# Reading a minibinder's interface with pyridoxamine 5'-phosphate oxidase

The target is a pyridoxamine 5'-phosphate oxidase from Geodermatophilaceae, possibly just one domain of it: MTPAEGERRVDVLDEAECRALLAASSLARVAFTEGAMPAIQPASFGMSGNDLVISSGLDSGMVAGSRGAVLAFEVDDYDVGARTGWSVTVIGPSRLISDPSRVTALDALGIAPWVPATTRCYIALHMTVVRGRRISSLEAIDSGRPPPYTDPAQDPRMPH

The starting design is a 65-residue minibinder: SMKEEAKRLLREAIAIMKEEGYYPDLIRVIESLLERAEKAGEDDEALFRRAIEAAKIIIEDYRRK

Co-folded model of the target and the binder:
């Protein structure tokens, strides 16, 4: 056991906490396959129902890798000095949204890319698998509230 | 207004999380979102939609229990 493992706690986030963190966030890292090679790219996004709507451009490698493919998607916020924080990962099927009327409707989400694209489009990622984790310091746990339930038998997908 | 609805829901979600003992990093994220909503102009609808969605997820989860 390392000192970090003895002084830290790793918790599984329930689905509601994961979805709340995703809804409150605006920048993610998207993992996809381009030419049989893995790639990772940051992207602006917003939540719409059970979809994550990712802004992109038609000429991007992300669009090439997203036509019907399963993508991985990740948001996090870690304190590097304290080595604490959280992350949420999403895996699911994707679809390209490039029809001009649908693109215009999604512009209302206000998720413009940080670097302008020549031709705007969106990738809708269905949240099929949503997993989250939290790394906490044992000392910091006393200064905050414990999670509502951390029993290993607790499963966010479990009926009430 | 959308701004006032966002702020009201965020405050309710924060109150729920503090009473029920949610982890401080989730509370901090939602408090940061409230702070941004308080400073934003009425026309920042994208921010308010994000705030409302995040808050509703928390409130609805509480009500299911």
């Amino acid at each position: 056991m390392t000192p970090a493992e003895g002084e830290r706690r790793v918790d599984v986030l329930d689905e509601a906490e994961c979805r709340a963190l995703l809804a409150a966030s605006s920048l993610a890292r998207v993992a996809f396959t381009e030419g049989a090679m893995p790639a990772i790219q940051p992207a602006s996004f917003g939540m719409s129902g059970n979809d994550l709507v990712i802004s992109s451009g038609l000429d991007s490698g992300m669009v090439a890798g997203s036509r019907g493919a399963v993508l991985a998607f990740e948001v996090d916020d870690y304190d590097v000095g304290a080595r604490t924080g959280w992350s949420v990962t999403v895996i699911g099927p994707s679809r390209l949204i490039s029809d001009p009327s649908r693109v215009t409707a999604l512009d209302a989400l206000g998720i413009a890319p940080w670097v302008p694209a020549t031709t705007r489009c969106y990738i809708a990622l269905h949240m099929t698998v949503v997993r989250g984790r939290r790394i906490s310091s044992l000392e910091a746990i006393d200064s905050g509230r414990p999670p509502p339930y951390t029993d290993p038998a607790q499963d966010p997908r479990m009926p009430h | 207004s959308m701004k006032e609805e966002a702020k009201r829901l965020l405050r309710e979600a924060i109150a729920i999380m503090k009473e029920e003992g949610y982890y401080p990093d989730l509370i901090r994220v939602i408090e940061s979102l409230l702070e941004r909503a308080e400073k934003a102009g009425e026309d920042d609808e994208a921010l308010f939609r994000r705030a409302i969605e995040a808050a509703k997820i928390i409130i609805e989860d509480y009500r299911r229990k």

The site centers on a target helix that presents Ala16, Ala20, Ala23 and Ala24, with Glu17, Arg19 and Leu21 alongside. Around it lie the target's strand residues Met47, Trp86 and Arg134, a loop carrying Ser25 and Ser26, and the stretch from Ala108 to Gly110. The binder meets this surface mainly with its second and third helices.

Every structure here, and every gain, loss or tie, is estimated by computation rather than measured. Each variant changes the binder and is compared with the working design, the best one up to that point.

## 1. What does Met17Leu do in the first helix?

Met17Leu comes out behind in the prediction. Neither side chain keeps a lasting contact with the target, so the effect is probably indirect. Elsewhere, binder Val29 lets go of target Leu21 and binder Glu53 leaves target Ala23. Binder Tyr22 gains a contact with target Arg145, and binder Tyr62 a hydrogen bond to the backbone of target Glu17. Branched leucine may sit differently within the binder than flexible methionine does. Met17 stays.

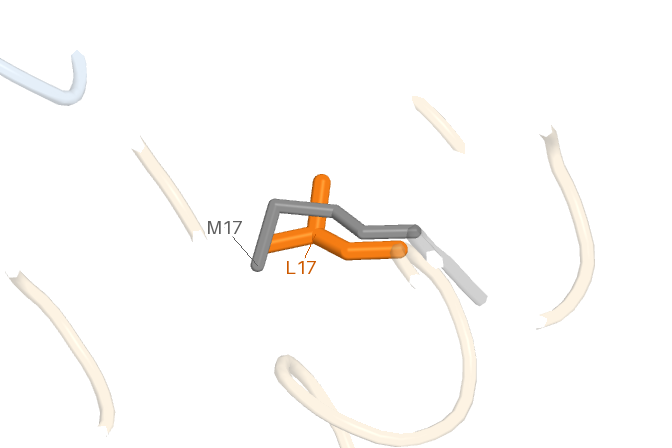
Met17Leu, with no target residue near enough to draw; close-ups show the old side chain in gray, the new one in orange and target residues in blue. In every panel, a dashed line is a polar contact in that particular model; the description keeps to bonds found in a majority of the models.

## 2. How do Glu19Leu and Ala46Glu fare together?

The pair leaves predicted binding about where it was. Binder position 19 has no stable contact with the target as either residue, and Glu46 rests against target Gly110 just as the alanine does. Binder Tyr22 loses touch with target Pro148. Neither new side chain finds a new partner, and neither is carried forward.

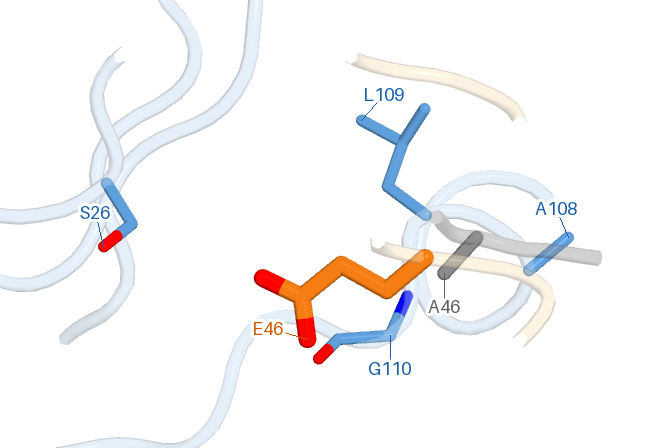
Ala46Glu beside target Ser26, Ala108, Leu109 and Gly110.

## 3. What happens with Arg50Tyr in the third helix?

Arg50Tyr makes binding far less likely, by the model. The binder's arginine lies against target Ser26, whereas the tyrosine variant cannot be placed reliably on the target. A long, flexible side chain with a polar tip plausibly suits this serine-bearing loop better than a rigid ring. The working design keeps Arg50.

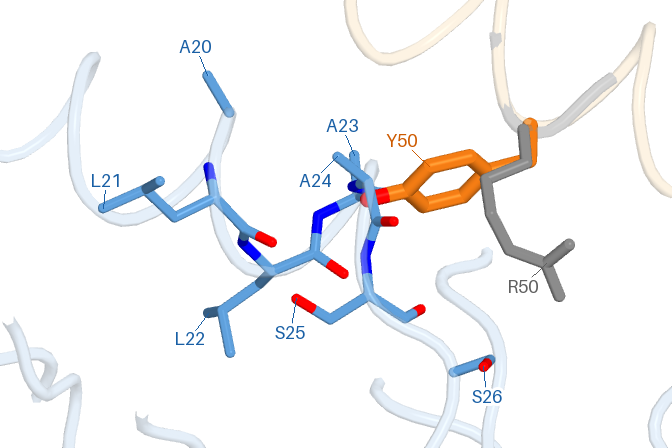
Arg50Tyr, overlaid on the earlier design's pose, near target Ala23, Ala24, Ser25 and Ser26.

## 4. What does the model make of Ala54Gln?

With Ala54Gln, the modelled interface deteriorates sharply. Binder Ala54 sits against target Ala23 and Ala24, and with glutamine the model finds no trustworthy arrangement of the two proteins. Alanines facing one another let helices approach closely, so a longer polar side chain probably has nowhere to go. Ala54 remains.

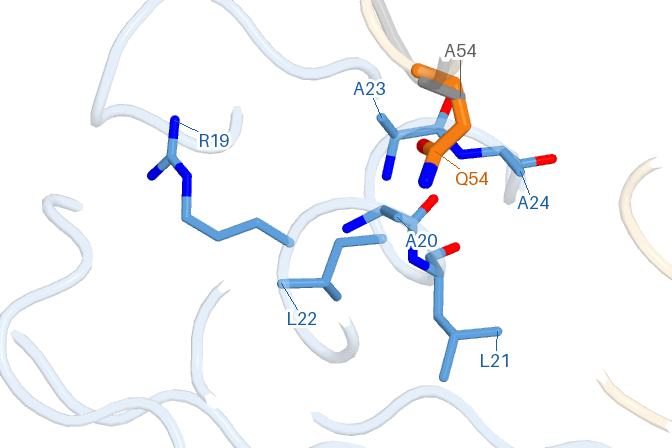
Ala54Gln, superimposed on the earlier design's pose, with target Ala20, Ala23 and Ala24.

## 5. How does Ala46Gly compare?

Ala46Gly is computed to be favorable. The binder's alanine rests on target Gly110, while the glycine only grazes Leu109 and Gly110. Binder Tyr22 also drops its contact with target Pro148. Removing the methyl group might let the helix settle more comfortably, but glutamate was tolerated here alongside Glu19Leu, so simple crowding is a poor explanation. The contacts leave the gain unexplained. Gly46 joins the working design.

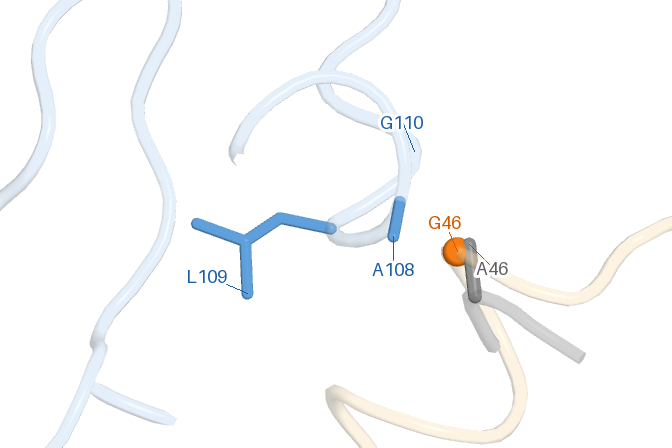
Ala46Gly next to target Ala108, Leu109 and Gly110.

## 6. What comes of combining Tyr23Phe and Glu53Gln?

Together they come out ahead in the prediction. In the binder's loop, Tyr23 leans on target Arg134, and Phe23 extends that contact to Leu13 and Glu17. Without its hydroxyl, the ring may fit more readily among nonpolar atoms.

In the third helix, binder Glu53 touches target Ala23 and Met47. Gln53 gives up Ala23 but stays against Met47 and hydrogen-bonds to its backbone. An amide can donate a hydrogen bond, which a charged carboxylate cannot. The gain comes even though binder Asp25 loses its salt bridge to target Arg134. Either change could be responsible, and both are carried forward.

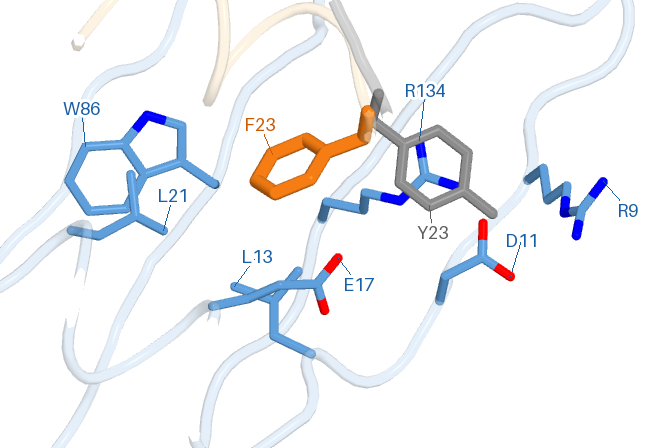
Tyr23Phe among target Leu13, Glu17, Leu21, Trp86 and Arg134.

## 7. What is the effect of Asp25Tyr in the second helix?

Asp25Tyr is expected to hurt binding. The binder's aspartate touches target Trp86, and the tyrosine touches both Trp86 and Gly85, while binder Arg50 slips off target Ala24. Covering more surface is not enough here. A small, charged residue may suit this spot near target Arg134 better than a bulky ring. Asp25 is retained.

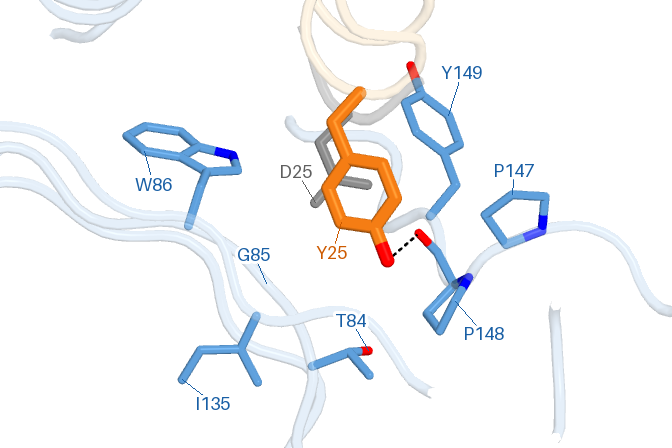
Asp25Tyr near target Thr84, Gly85, Trp86 and Pro148.

## 8. Where do Ala54Ser and Asp61His leave the design?

This variant falls far behind in the prediction. Its contacts hardly show why: binder Ser54 still meets target Ala23 and Ala24, binder His61 meets target Ala16 as the aspartate does, and binder Leu26 adds target Ala20. A hydroxyl between nonpolar faces could be costly, as could the swap of an acid for a ring at 61. The two effects cannot be separated, and both changes are dropped.

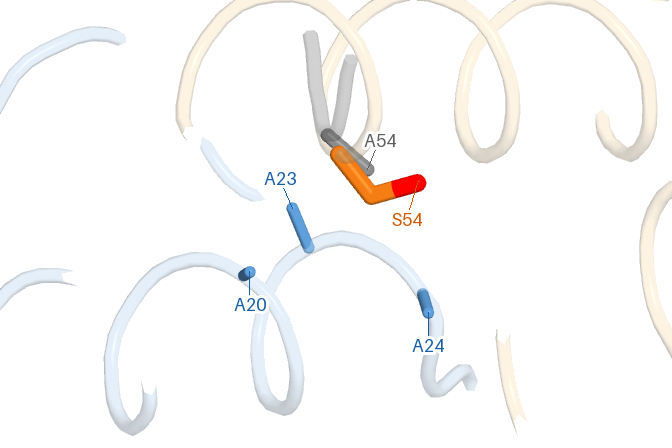
Ala54Ser facing target Ala20, Ala23 and Ala24.

## 9. What follows from Ile58Lys?

Ile58Lys is computed to be unfavorable. Binder Ile58 covers target Ala20, while lysine finds no lasting partner. Farther off, binder Phe23 loses target Leu13 and Arg134. Binder Asp25 regains its salt bridge with target Arg134 but also comes near the like-charged Glu17. The likely lesson is that the methyl group of Ala20 is better served by a hydrophobic neighbor, and Ile58 stays.

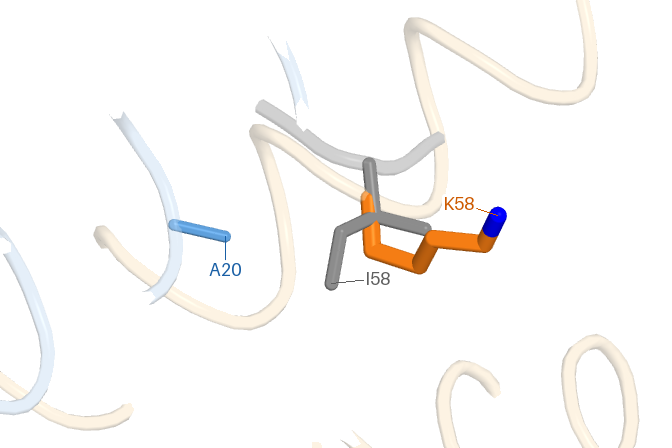
Ile58Lys beside target Ala20.

## 10. How do Asp25Tyr and Ala54Ser behave as a pair?

The modelled interface deteriorates with these two. The binder shifts on the target, and its Tyr25 lies against target Arg134, Ile141 and Pro147 instead of Trp86. Binder Ser54 keeps target Ala23 and Ala24 and hydrogen-bonds to the backbone of Ala20. Meanwhile, binder Phe23 trades target Leu13 and Arg134 for Asp14, and binder Val29 leaves target Trp86.

Asp25Tyr is unfavorable on its own, so this result cannot be pinned on the serine. Neither change is adopted.

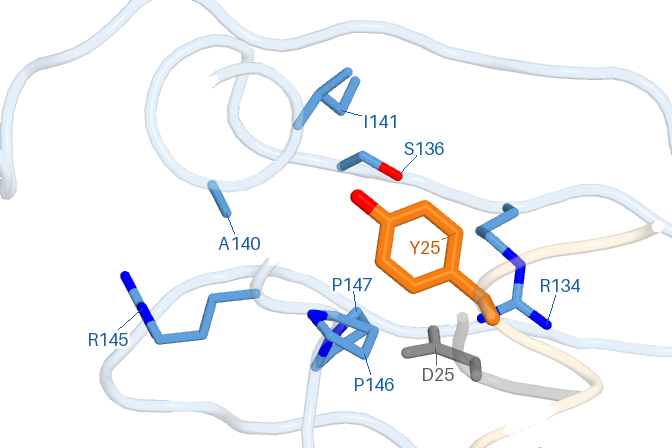
Asp25Tyr with target Arg134, Ile141, Arg145 and Pro147.

## 11. What does Ala54Lys bring?

Ala54Lys is expected to hurt binding badly. The lysine still touches target Ala23 and Ala24, but the binder moves. Its Leu33 and Arg50 both lose target Ala24, and its Asp25 loses target Trp86, while its Tyr22 picks up target Ala16 and Glu17. The long, charged side chain seems to be accommodated only by disturbing the surrounding fit. Alanine keeps its place.

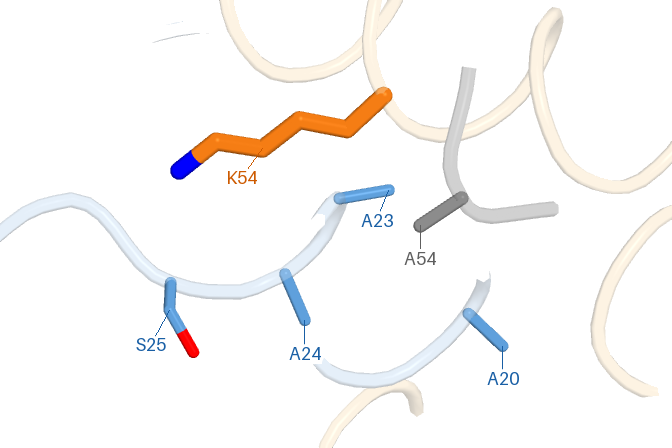
Ala54Lys against target Ala20, Ala23, Ala24 and Ser25.

## 12. And Ala54Leu?

By the model, Ala54Leu is much less likely to bind. The snug contact of binder Ala54 with target Ala23 and Ala24 gives way to a complex with no dependable placement. Leucine is nonpolar, so polarity alone cannot account for the trouble at this position. Taken with glutamine and lysine, it points to a lack of room. The working design is unchanged.

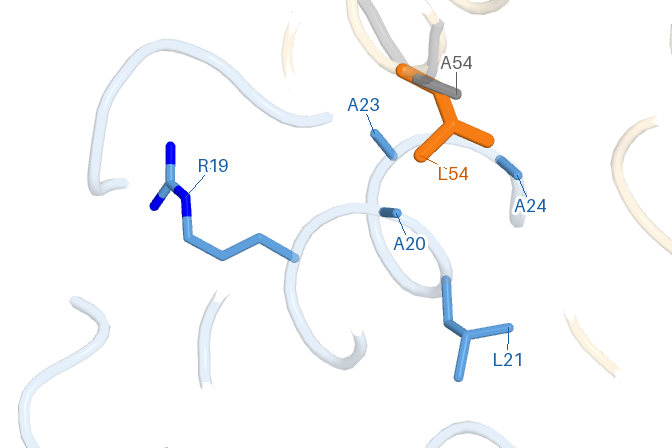
Ala54Leu, laid over the earlier design's pose, near target Ala20, Ala23 and Ala24.

## 13. What difference does Pro24Asp make?

Pro24Asp is roughly neutral in the prediction. At the start of the binder's second helix, proline and aspartate alike only brush target Arg134. The binder does shift: its Asp25 leaves target Trp86 for a salt bridge with Arg134, and its Phe23 exchanges target Glu17 for Asp11. Both proline and aspartate are common at the beginning of helices, which may explain the tolerance. Pro24 is kept.

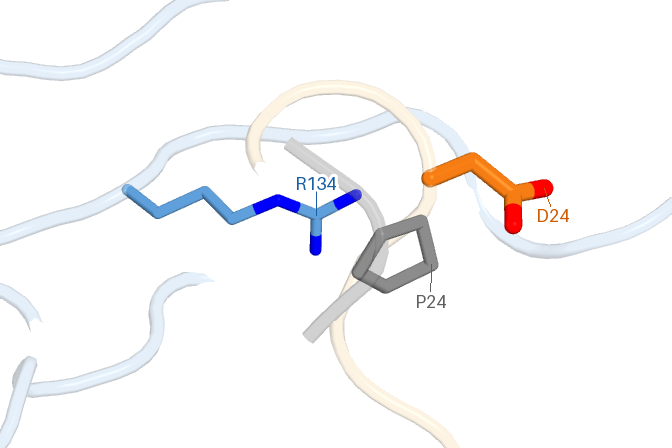
Pro24Asp near target Arg134.

## 14. How does Ile30Leu turn out?

Ile30Leu makes little difference to computed binding. Binder Ile30 just reaches target Ala24, and leucine has no persistent target contact. Binder Val29 loses target Trp86 and binder Arg50 loses target Ala24, with no clear penalty. A hydrophobic residue of the same size appears to serve about equally well, so the working design continues with Ile30.

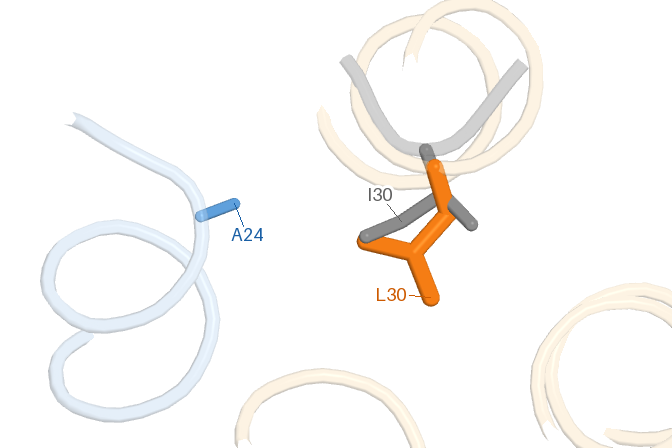
Ile30Leu near target Ala24.

## 15. What do Arg50Ser and Gln53Glu do together?

They put the variant behind in the prediction. Binder Arg50 lies along target Ala24 and Ser26, whereas the short serine only skims Ala23. Binder Glu53 touches target Ala23 and Met47 but lacks the glutamine's hydrogen bond to the Met47 backbone. Lost reach and a lost hydrogen bond are both plausible costs, though their shares are unknown. Arg50 and Gln53 remain.

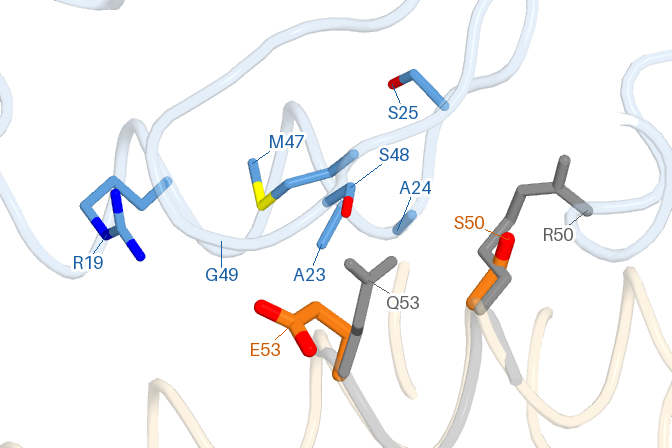
Arg50Ser and Gln53Glu with target Ala23, Ala24, Ser25 and Met47.

## 16. What is the outcome of Ile30Lys?

Ile30Lys is computed to be strongly unfavorable. In place of isoleucine's light touch on target Ala24, the lysine forms a salt bridge with target Glu17. Around it, binder Asp25 and Val29 both lose target Trp86, and binder Phe23 moves from target Glu17 to Asp11. Binder Tyr22 and Asp25 gain target Glu17 and Arg134, respectively.

Since leucine is tolerated, the position probably needs hydrophobic character, perhaps for the binder's own packing, and a salt bridge does not make up for losing it. Ile30 stays.

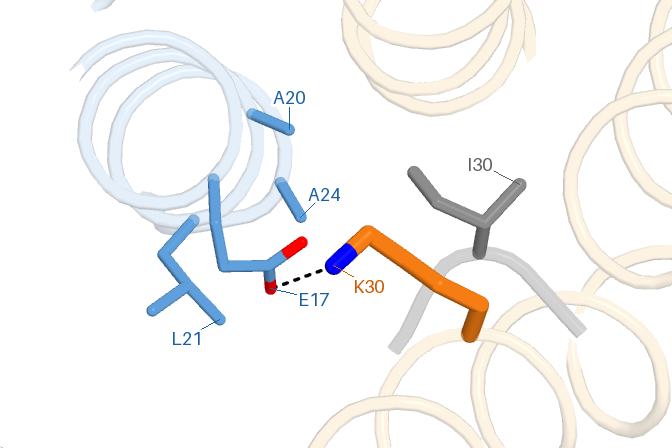
Ile30Lys among target Glu17, Ala20, Leu21 and Ala24.

## 17. How does the model respond to Leu26Phe?

The modelled interface improves with Leu26Phe. In the working design, binder Leu26 touches target Glu17 and Leu21, and the phenylalanine holds both while also reaching Ala20. Its broad ring likely fills the space above that small alanine more completely. Some other contacts go: binder Phe23 with target Glu17, binder Asp25 with target Trp86, and binder Arg50 with target Ala24. Phe26 enters the working design.

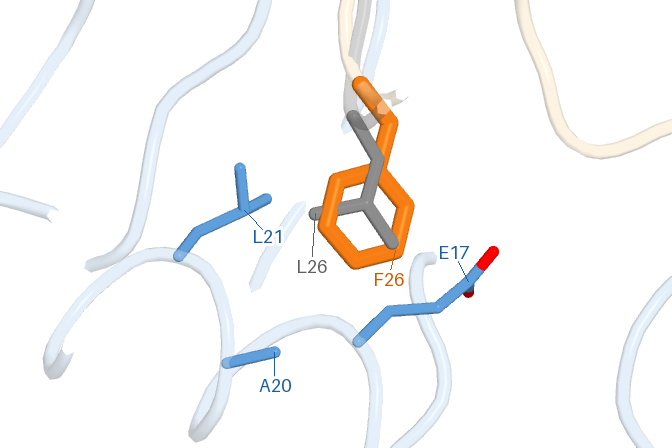
Leu26Phe against target Glu17, Ala20 and Leu21.

## 18. What becomes of the design with Arg50Leu?

Arg50Leu lands far behind in the prediction. In the working design, binder Arg50 rests on target Ser26 and hydrogen-bonds to the backbone of target Ser25 and Phe45. Leucine's side chain cannot make such bonds, and the model no longer settles on a credible complex. Tyrosine, serine and leucine all lack arginine's combination of length and hydrogen-bond donors, which is probably what this spot rewards. Arg50 is retained.

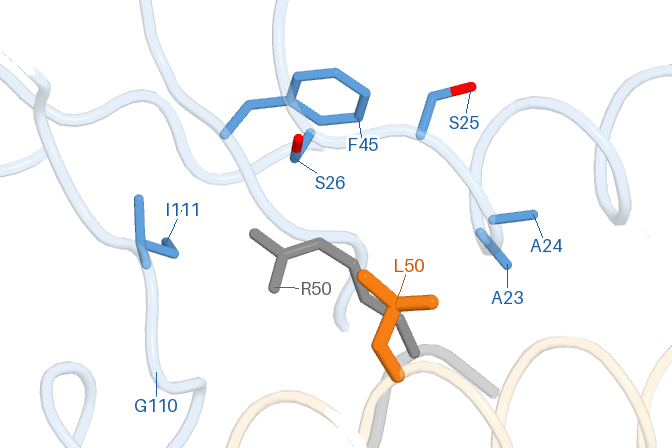
Arg50Leu, placed on the earlier design's pose, near target Ala24, Ser25, Ser26 and Phe45.

## The resulting design

The best design overall carries Tyr23Phe, Leu26Phe, Ala46Gly and Glu53Gln: SMKEEAKRLLREAIAIMKEEGYFPDFIRVIESLLERAEKAGEDDEGLFRRAIQAAKIIIEDYRRK

It comes out far ahead of the starting design in the prediction, and the model is confident in its interface.

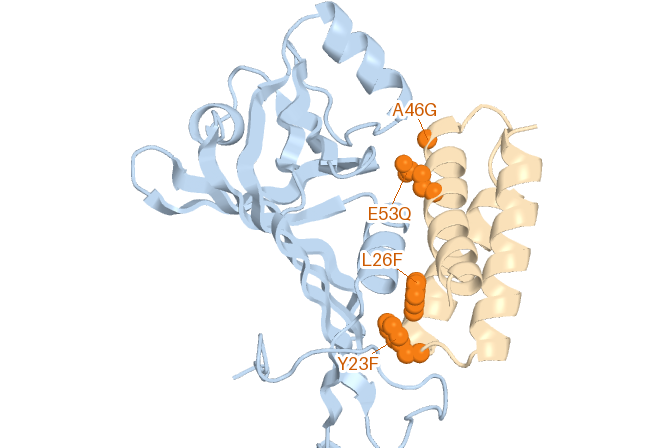
The whole final complex, with the target in pale blue, the binder in pale orange and the side chains that differ from the start as orange spheres.

## What this target wants from a binder

The predictions favor a close, nonpolar fit over the target's alanine-rich helix. Binder Ala54 meets target Ala23 and Ala24, where only a very small side chain seems to fit. Around it, binder Ile57 and Ile58 cover target Ala20, and binder Leu33 covers target Ala24. Aromatic bulk is favored at binder position 26, over target Glu17, Ala20 and Leu21. Beside it, binder Val29 meets target Leu21 and Trp86, and binder Phe23 meets target Leu13, Trp86 and Arg134.

Around that center, the favored design uses polar side chains that reach the target's backbone. Binder Arg50 bonds to target Ser25 and Phe45, Arg49 to target Ala108, Gln53 to target Met47 and Asp25 to target Gly85. Of these, Arg50 has the strongest support, while Gln53 gains only in company with Phe23. Glycine is favored at binder position 46, for unclear reasons.

The predictions argue against large residues at binder position 54, replacing Arg50, lysine at 30 or 58, tyrosine at 25 and leucine at 17. They also caution against trading hydrophobic fit for a salt bridge.